Side-chain replacements in a minibinder directed at a Eubacteriales NTPase

The starting design is a helical minibinder of 63 residues that rests its first and third helices against an NTPase from Eubacteriales. No binder described here has been made or assayed, and all structures and binding outcomes are computed.

Target sequence: MKHLFLTGEKQVGKSTLLRRLLGELGLAPAGFETRLWMQDGMRHGFFFHSFLPVDPYYNDCPCTLRVAPQQTVAVLPVFEQIGVRCLRAAQESDRSVILLDELGKLERDAFGFQREVLACLDGCRPVLGVLQKGDYPLSAAIRAREDVLLLTVTPENRDMLFSQALEALKAALIKAQ

Starting binder sequence: MPSEIIRAIFQELAKIFQKFADKEDDPEIREILARMIEAAKGMKFEELVDLLSELQKLKEERQ

The two are predicted to dock like this:
């Protein structure tokens, strides 16, 4: 096992668990996280935040937009331009881990971004990721890999999964040396 | 070269809003979307945020 992905229901603590793992090992990741975009109590979508600076918008580009209560769309150039640069920088960096938080179905038409995600998985560095539930091409590709440990997080198993995930990540870091 | 990526992002935002405007029958919502399209073409992000908040509020009231 080289890569660790978490899946599960919304707000079950997946990102918190990954941040706790990084904190326990003192690791600063490359890669990205999506950050909730709120204005006046209203959810507008998510910003794309790269851990390595890659562009004049630097970080926090709107990668998804909530245009109605049940209508969210992807801003594909953010994935294809900012996202691709982010992942290429991660692959070339001296960071020991790459964080991909969160991968989902909305970016399914961002083919360059998806290729760079798979390139990160083909590299020598452990990837830590959050994989949105559902059936979409990137999810299928990640789940088919023999070097990926995919853990489903629930409120009941969070503490047990932390210990399991920590052991797996330590082992992956040793193999990456 | 950084300005080209920012322009591409705003151009995509305008295209997204145009697609929604093309399908929208409510004239009040179409007017907000038209203003969002112009704000995106002008790269006026803070105006877009305000208009997006207005759009979401109006669509919730339609329910």

Along binder helix 1, I5, I9 and E12 meet a target helix spanning P77 to R85, while L13, I16, F17 and F20 cover a largely nonpolar surface that includes the target's L65, V67, V73 and V75. In binder helix 3, F45, V49 and L52 lie against the target's W37, and S53 and Q56 hydrogen-bond to the target's H44. Q56 also bonds to the target backbone at R43 and R66. Each variant makes one replacement in the running best, initially this design.

The first variant, L52G, removes a helix 3 leucine that lies against the target's W37 and H44. The predicted outcome is a less stable complex. No reliable binding arrangement emerges, probably because glycine both leaves a gap and makes the helix more flexible.

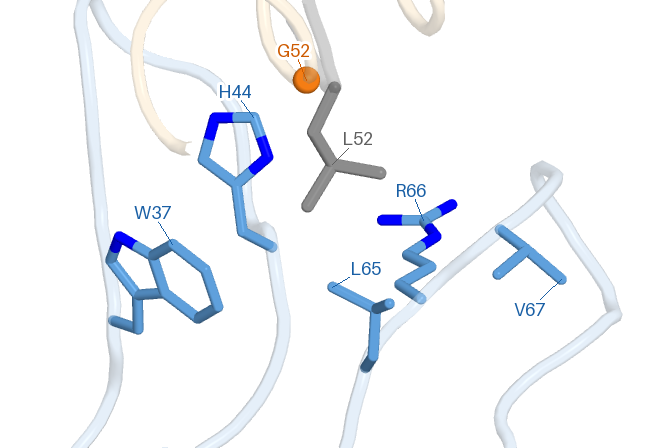
L52G near target W37, H44, L65, R66 and V67, with the old side chain gray, the new one orange and target residues blue. Only one of the repeated predictions is pictured each time, with dashes for its possible hydrogen bonds; a bond that most other predictions lack is treated as absent in the text.

I6F enlarges a helix 1 isoleucine that only grazes the target's P56. If it is introduced, the predicted verdict for binding is essentially no change. The phenylalanine reaches the target's Y58, but this loop contact appears to add little.

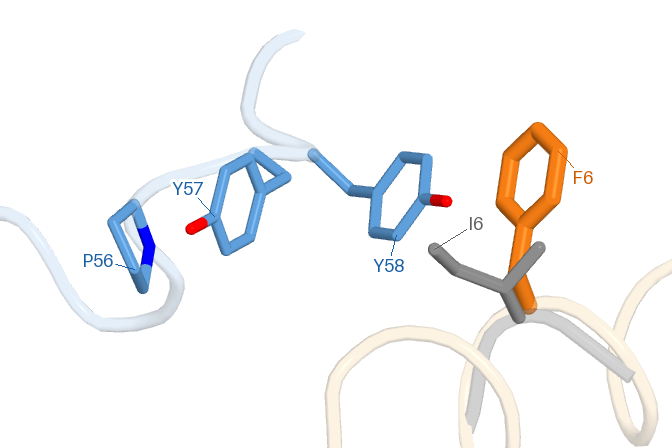
I6F beside target P56, Y57 and Y58.

F10G strips the ring from a helix 1 phenylalanine that has no consistent contact with the target. With this replacement, predicted binding goes down, and the binder cannot be placed with confidence. Lost target contacts do not explain this; the phenylalanine may support the binder's own fold, or glycine may loosen the helix.

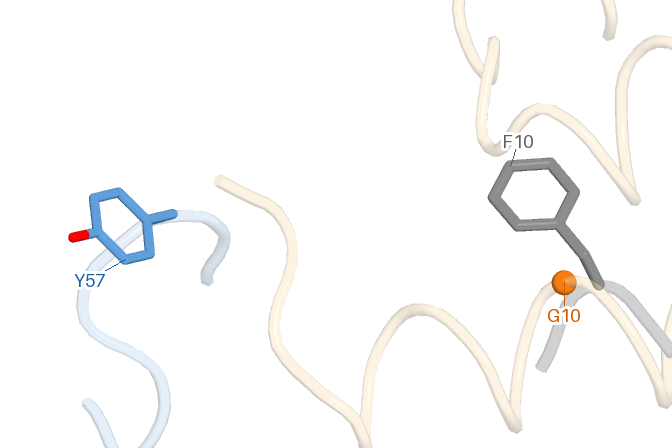
F10G with target Y57.

I5Q puts a polar amide in place of a helix 1 isoleucine that touches the target's Q81, I82 and R85. It is a predicted loss for binding. The modelled position of the binder becomes uncertain, suggesting that this face of the target helix, despite its polar residues, prefers a nonpolar partner around I82.

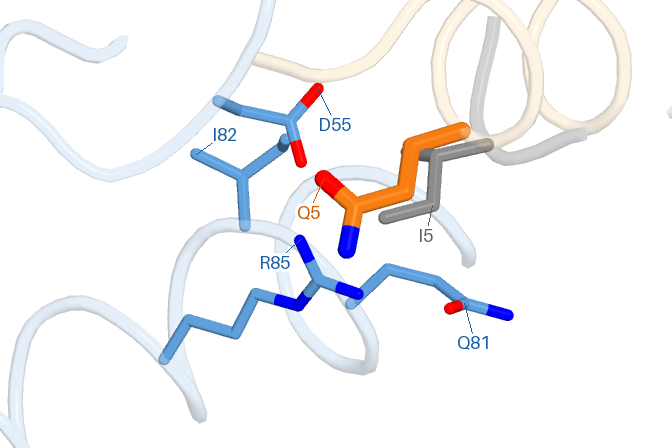
I5Q laid onto the earlier design's pose, with target D55, Q81, I82 and R85.

I6W returns to the binder isoleucine that skims the target's P56. The binder carrying it roughly matches the running best in predicted binding. Tryptophan meets both Y58 and C61 of the target, so the site seems to have room for a large ring without rewarding it.

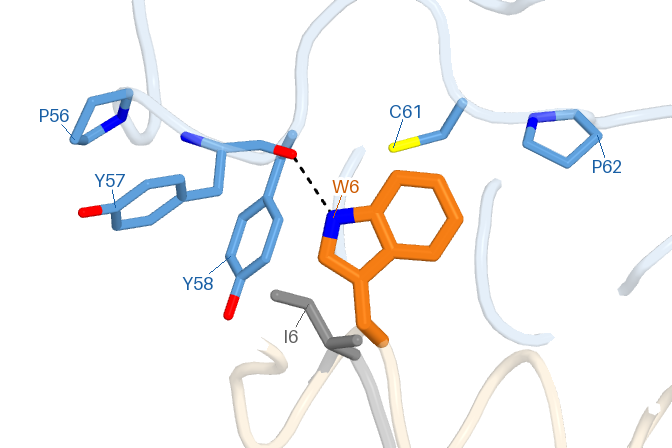
I6W among target P56, Y57, Y58, C61 and P62.

I9W replaces a helix 1 isoleucine that rests against the target's V78. The computed stability of the complex is about the same. Tryptophan keeps V78, adds the target's P62 and V75, and hydrogen-bonds to the P62 backbone. Elsewhere, binder P2 picks up target Y57 and binder E60 picks up target P69. The cost of fitting the bulky ring may offset these additions, and the replacement is not kept.

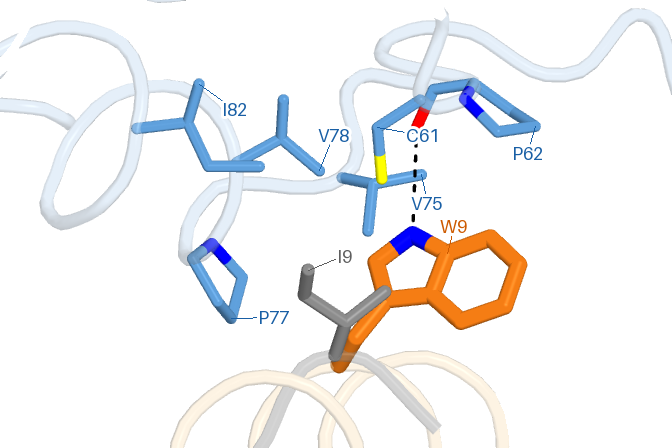
I9W with target C61, P62, V75, P77, V78 and I82.

I6V shortens the binder isoleucine lying at the fringe of the target's P56. The expected verdict for binding is little or no change. Valine just brushes the target's Y57. Since smaller and larger nonpolar residues fare alike, position 6 probably contributes little to the interface.

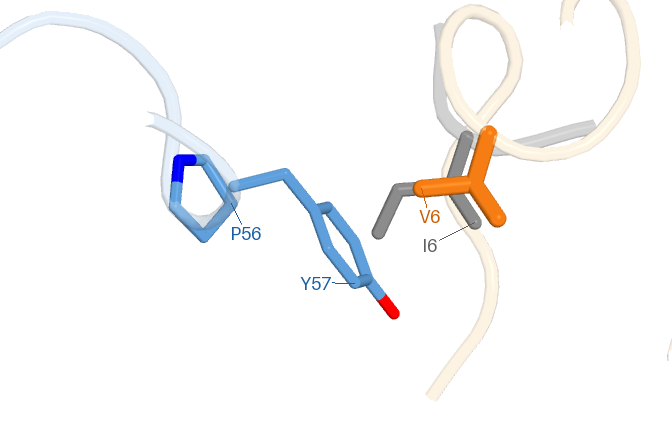
I6V next to target P56 and Y57.

L52K introduces a charge at the helix 3 leucine that contacts the target's W37 and H44. Predicted binding stays about where it was. Lysine lies along the target's H44 and L65 and hydrogen-bonds to the H44 side chain and the backbone of H44 and R66. The W37 contact disappears, as does the bond from binder Q56 to the R66 backbone. This looks like an even trade and, together with glycine, suggests that the position needs a substantial side chain but accepts a polar tip.

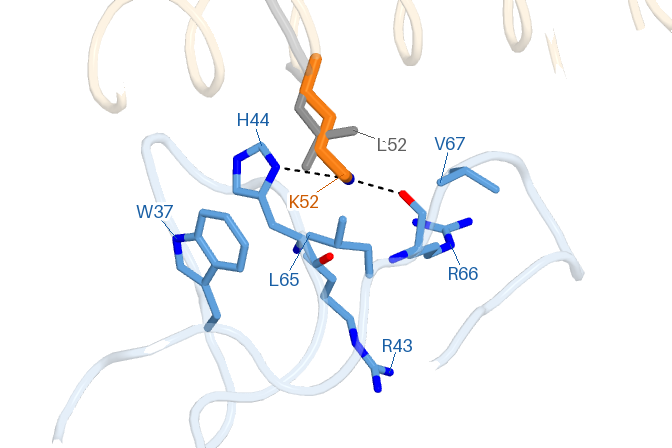
L52K surrounded by target W37, R43, H44, L65, R66 and V67.

L13R places arginine at a helix 1 leucine that sits against the target's L65 and V75. It is computed to be a loss for binding. No dependable model of the complex results, most likely because a large charged group is costly to bury among nonpolar side chains.

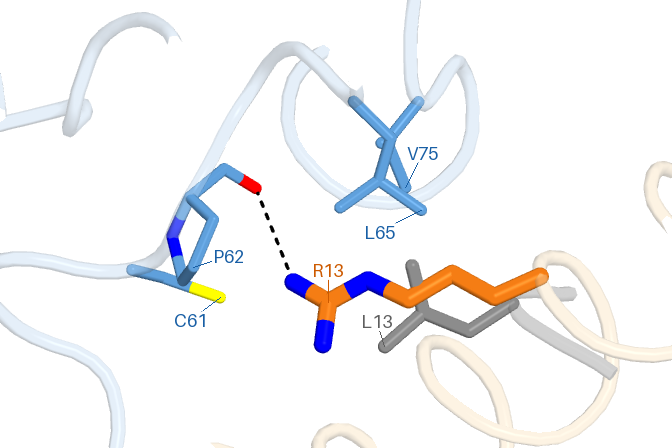
L13R with target C61, P62, L65 and V75.

I16Y exchanges a helix 1 isoleucine, in contact with the target's V73, for tyrosine. The variant is predicted to underperform the running best. Its placement on the target is unresolved; the long, rigid ring may fit poorly where a compact branched side chain meets the target strand.

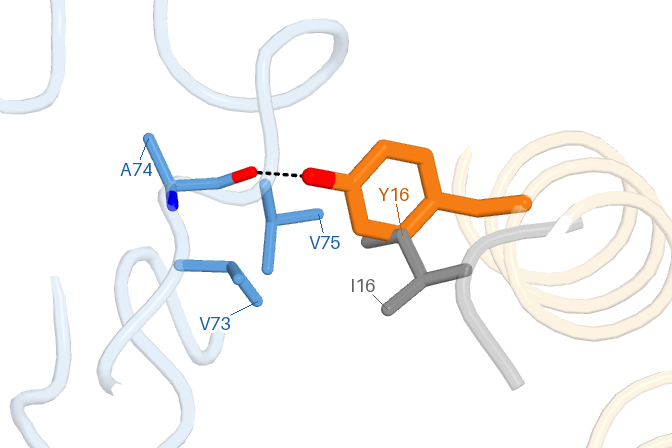
I16Y opposite target V73, A74 and V75.

F45Y adds a hydroxyl to the helix 3 phenylalanine that touches the target's W37 and P62. The modelled complex is about as stable as before. Tyrosine retains P62 but loses W37 and makes no hydrogen bond to the target, so the hydroxyl seems merely tolerated. The starting design remains the running best.

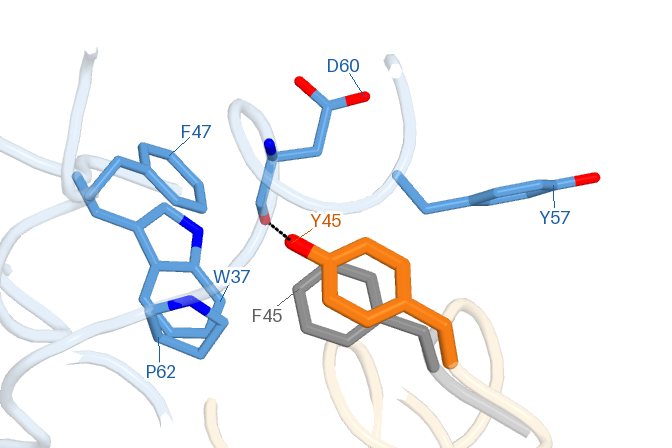
F45Y near target W37, F47, Y57, D60 and P62.

L13M gives an unbranched side chain to the binder leucine facing the target's L65 and V75. If it is introduced, the predicted verdict for binding is improvement. Methionine keeps both contacts and extends to the target's P62. Like arginine it is long and flexible, but it is uncharged, which probably lets it fill this nonpolar site without a burial penalty. L13M is carried forward.

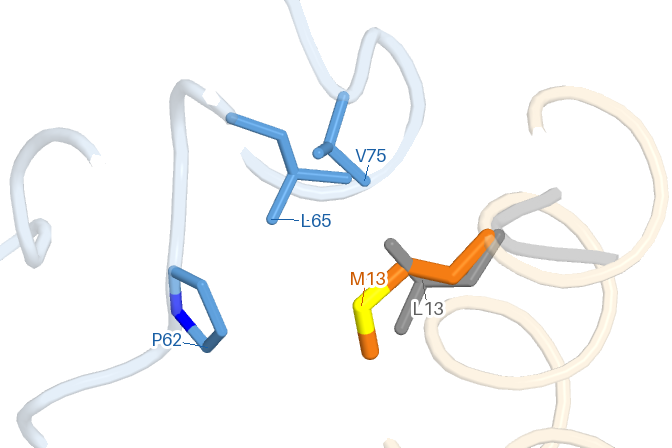
L13M with target P62, L65 and V75.

L55F enlarges a helix 3 leucine that makes only marginal contact with the target's V67. Predicted binding goes down sharply, and the binder has no well-defined position on the target. A light contact need not mean spare room: the ring may crowd the target strand or disturb the binder's own helices.

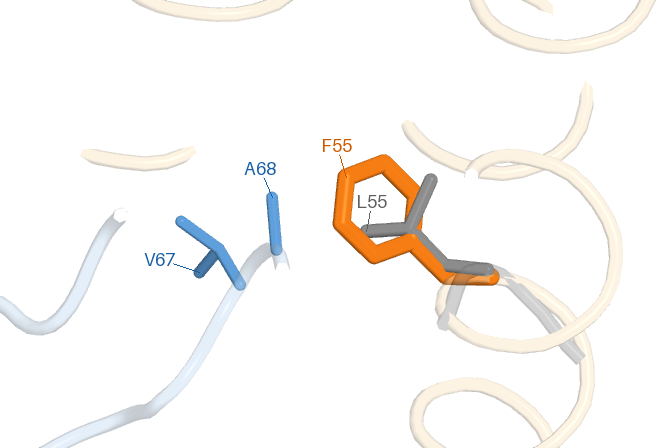
L55F laid onto the earlier design's pose, with target V67 and A68.

S53D puts a carboxylate at the helix 3 serine that hydrogen-bonds to the target's H44. It is a predicted loss for binding. Aspartate still touches H44, but the hydrogen bond is gone. Losing that bond, and perhaps bringing a negative charge near the target's D40, may account for the decline.

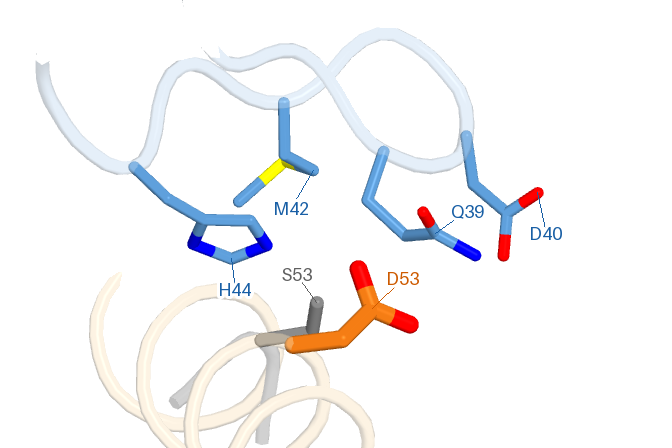
S53D with target Q39, D40, M42 and H44.

V49S substitutes serine for a helix 3 valine that leans on the target's W37 and Q39. The binder carrying it outperforms the running best by a wide margin in predicted binding. Serine stays against W37 and hydrogen-bonds to both W37 and Q39, while its backbone bonds to the target's H44. Binder D50 also gains a bond to Q39. A small hydroxyl apparently satisfies the indole and amide groups that valine could only cover. V49S joins L13M in the running best.

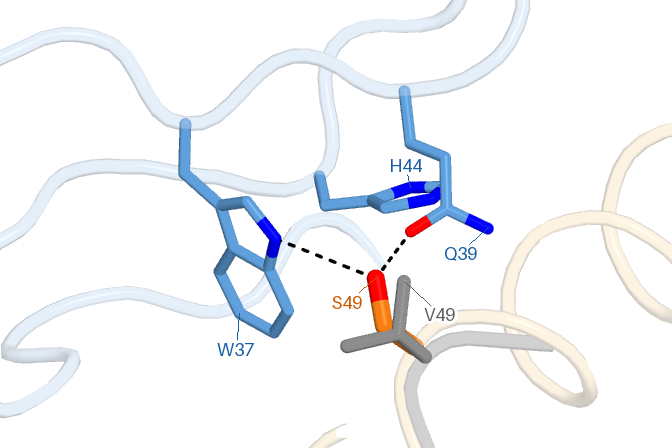
V49S with target W37, Q39 and H44.

K59Q replaces a lysine near the end of binder helix 3 that contacts the target's A68. It is predicted to stabilize the complex. Glutamine keeps A68, adds the target's P69 and hydrogen-bonds to the backbone of target V67. In helix 1, binder F17 gains target V67 and binder F20 gains target A68. The neutral amide probably pairs well with the strand edge and helps both helices settle against it. K59Q is carried forward.

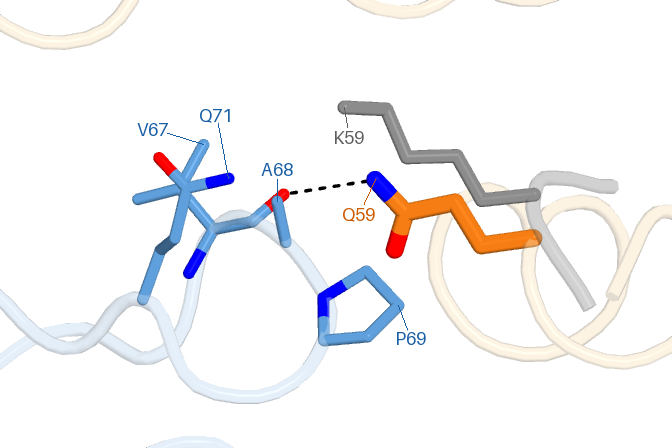
K59Q beside target V67, A68, P69 and Q71.

The best design overall combines L13M, V49S and K59Q. Its modelled interface is confident, and its predicted binding is far better than that of the starting design.

Final binder sequence: MPSEIIRAIFQEMAKIFQKFADKEDDPEIREILARMIEAAKGMKFEELSDLLSELQKLQEERQ

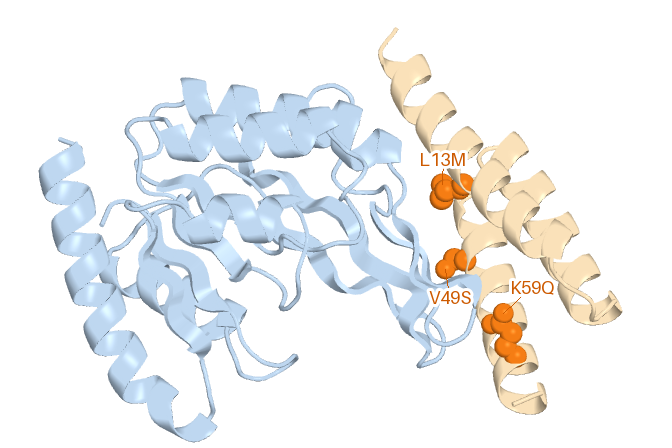
The final complex, with the target pale blue, the binder pale orange and the side chains that differ from the start as orange spheres.

For helix 1, the predictions favor well-fitted nonpolar side chains: isoleucine at binder position 5 against target I82, methionine at 13 against target P62, L65 and V75, and isoleucine at 16 against target V73. Binder F17 and F20 extend this surface toward target V67, though neither was varied. For helix 3, they favor neutral hydrogen-bonding groups: serine at 49 for target W37 and Q39, serine at 53 for target H44, and glutamine at 59 for the target V67 backbone. Binder Q56, also unvaried, retains its bonds to the target backbone. Position 52 needs a sizeable side chain, with leucine and lysine both serving, while positions 6, 9 and 45 accept the alternatives tried without clear benefit.

The predictions disfavor glycine at binder positions 10 and 52, glutamine at 5, arginine at 13, aspartate at 53, and aromatic rings at 16 and especially 55. Extra contacts alone do not ensure a computed gain; this target appears to want nonpolar side chains that fit its hydrophobic patch and uncharged polar partners for the hydrogen-bonding groups on its strands.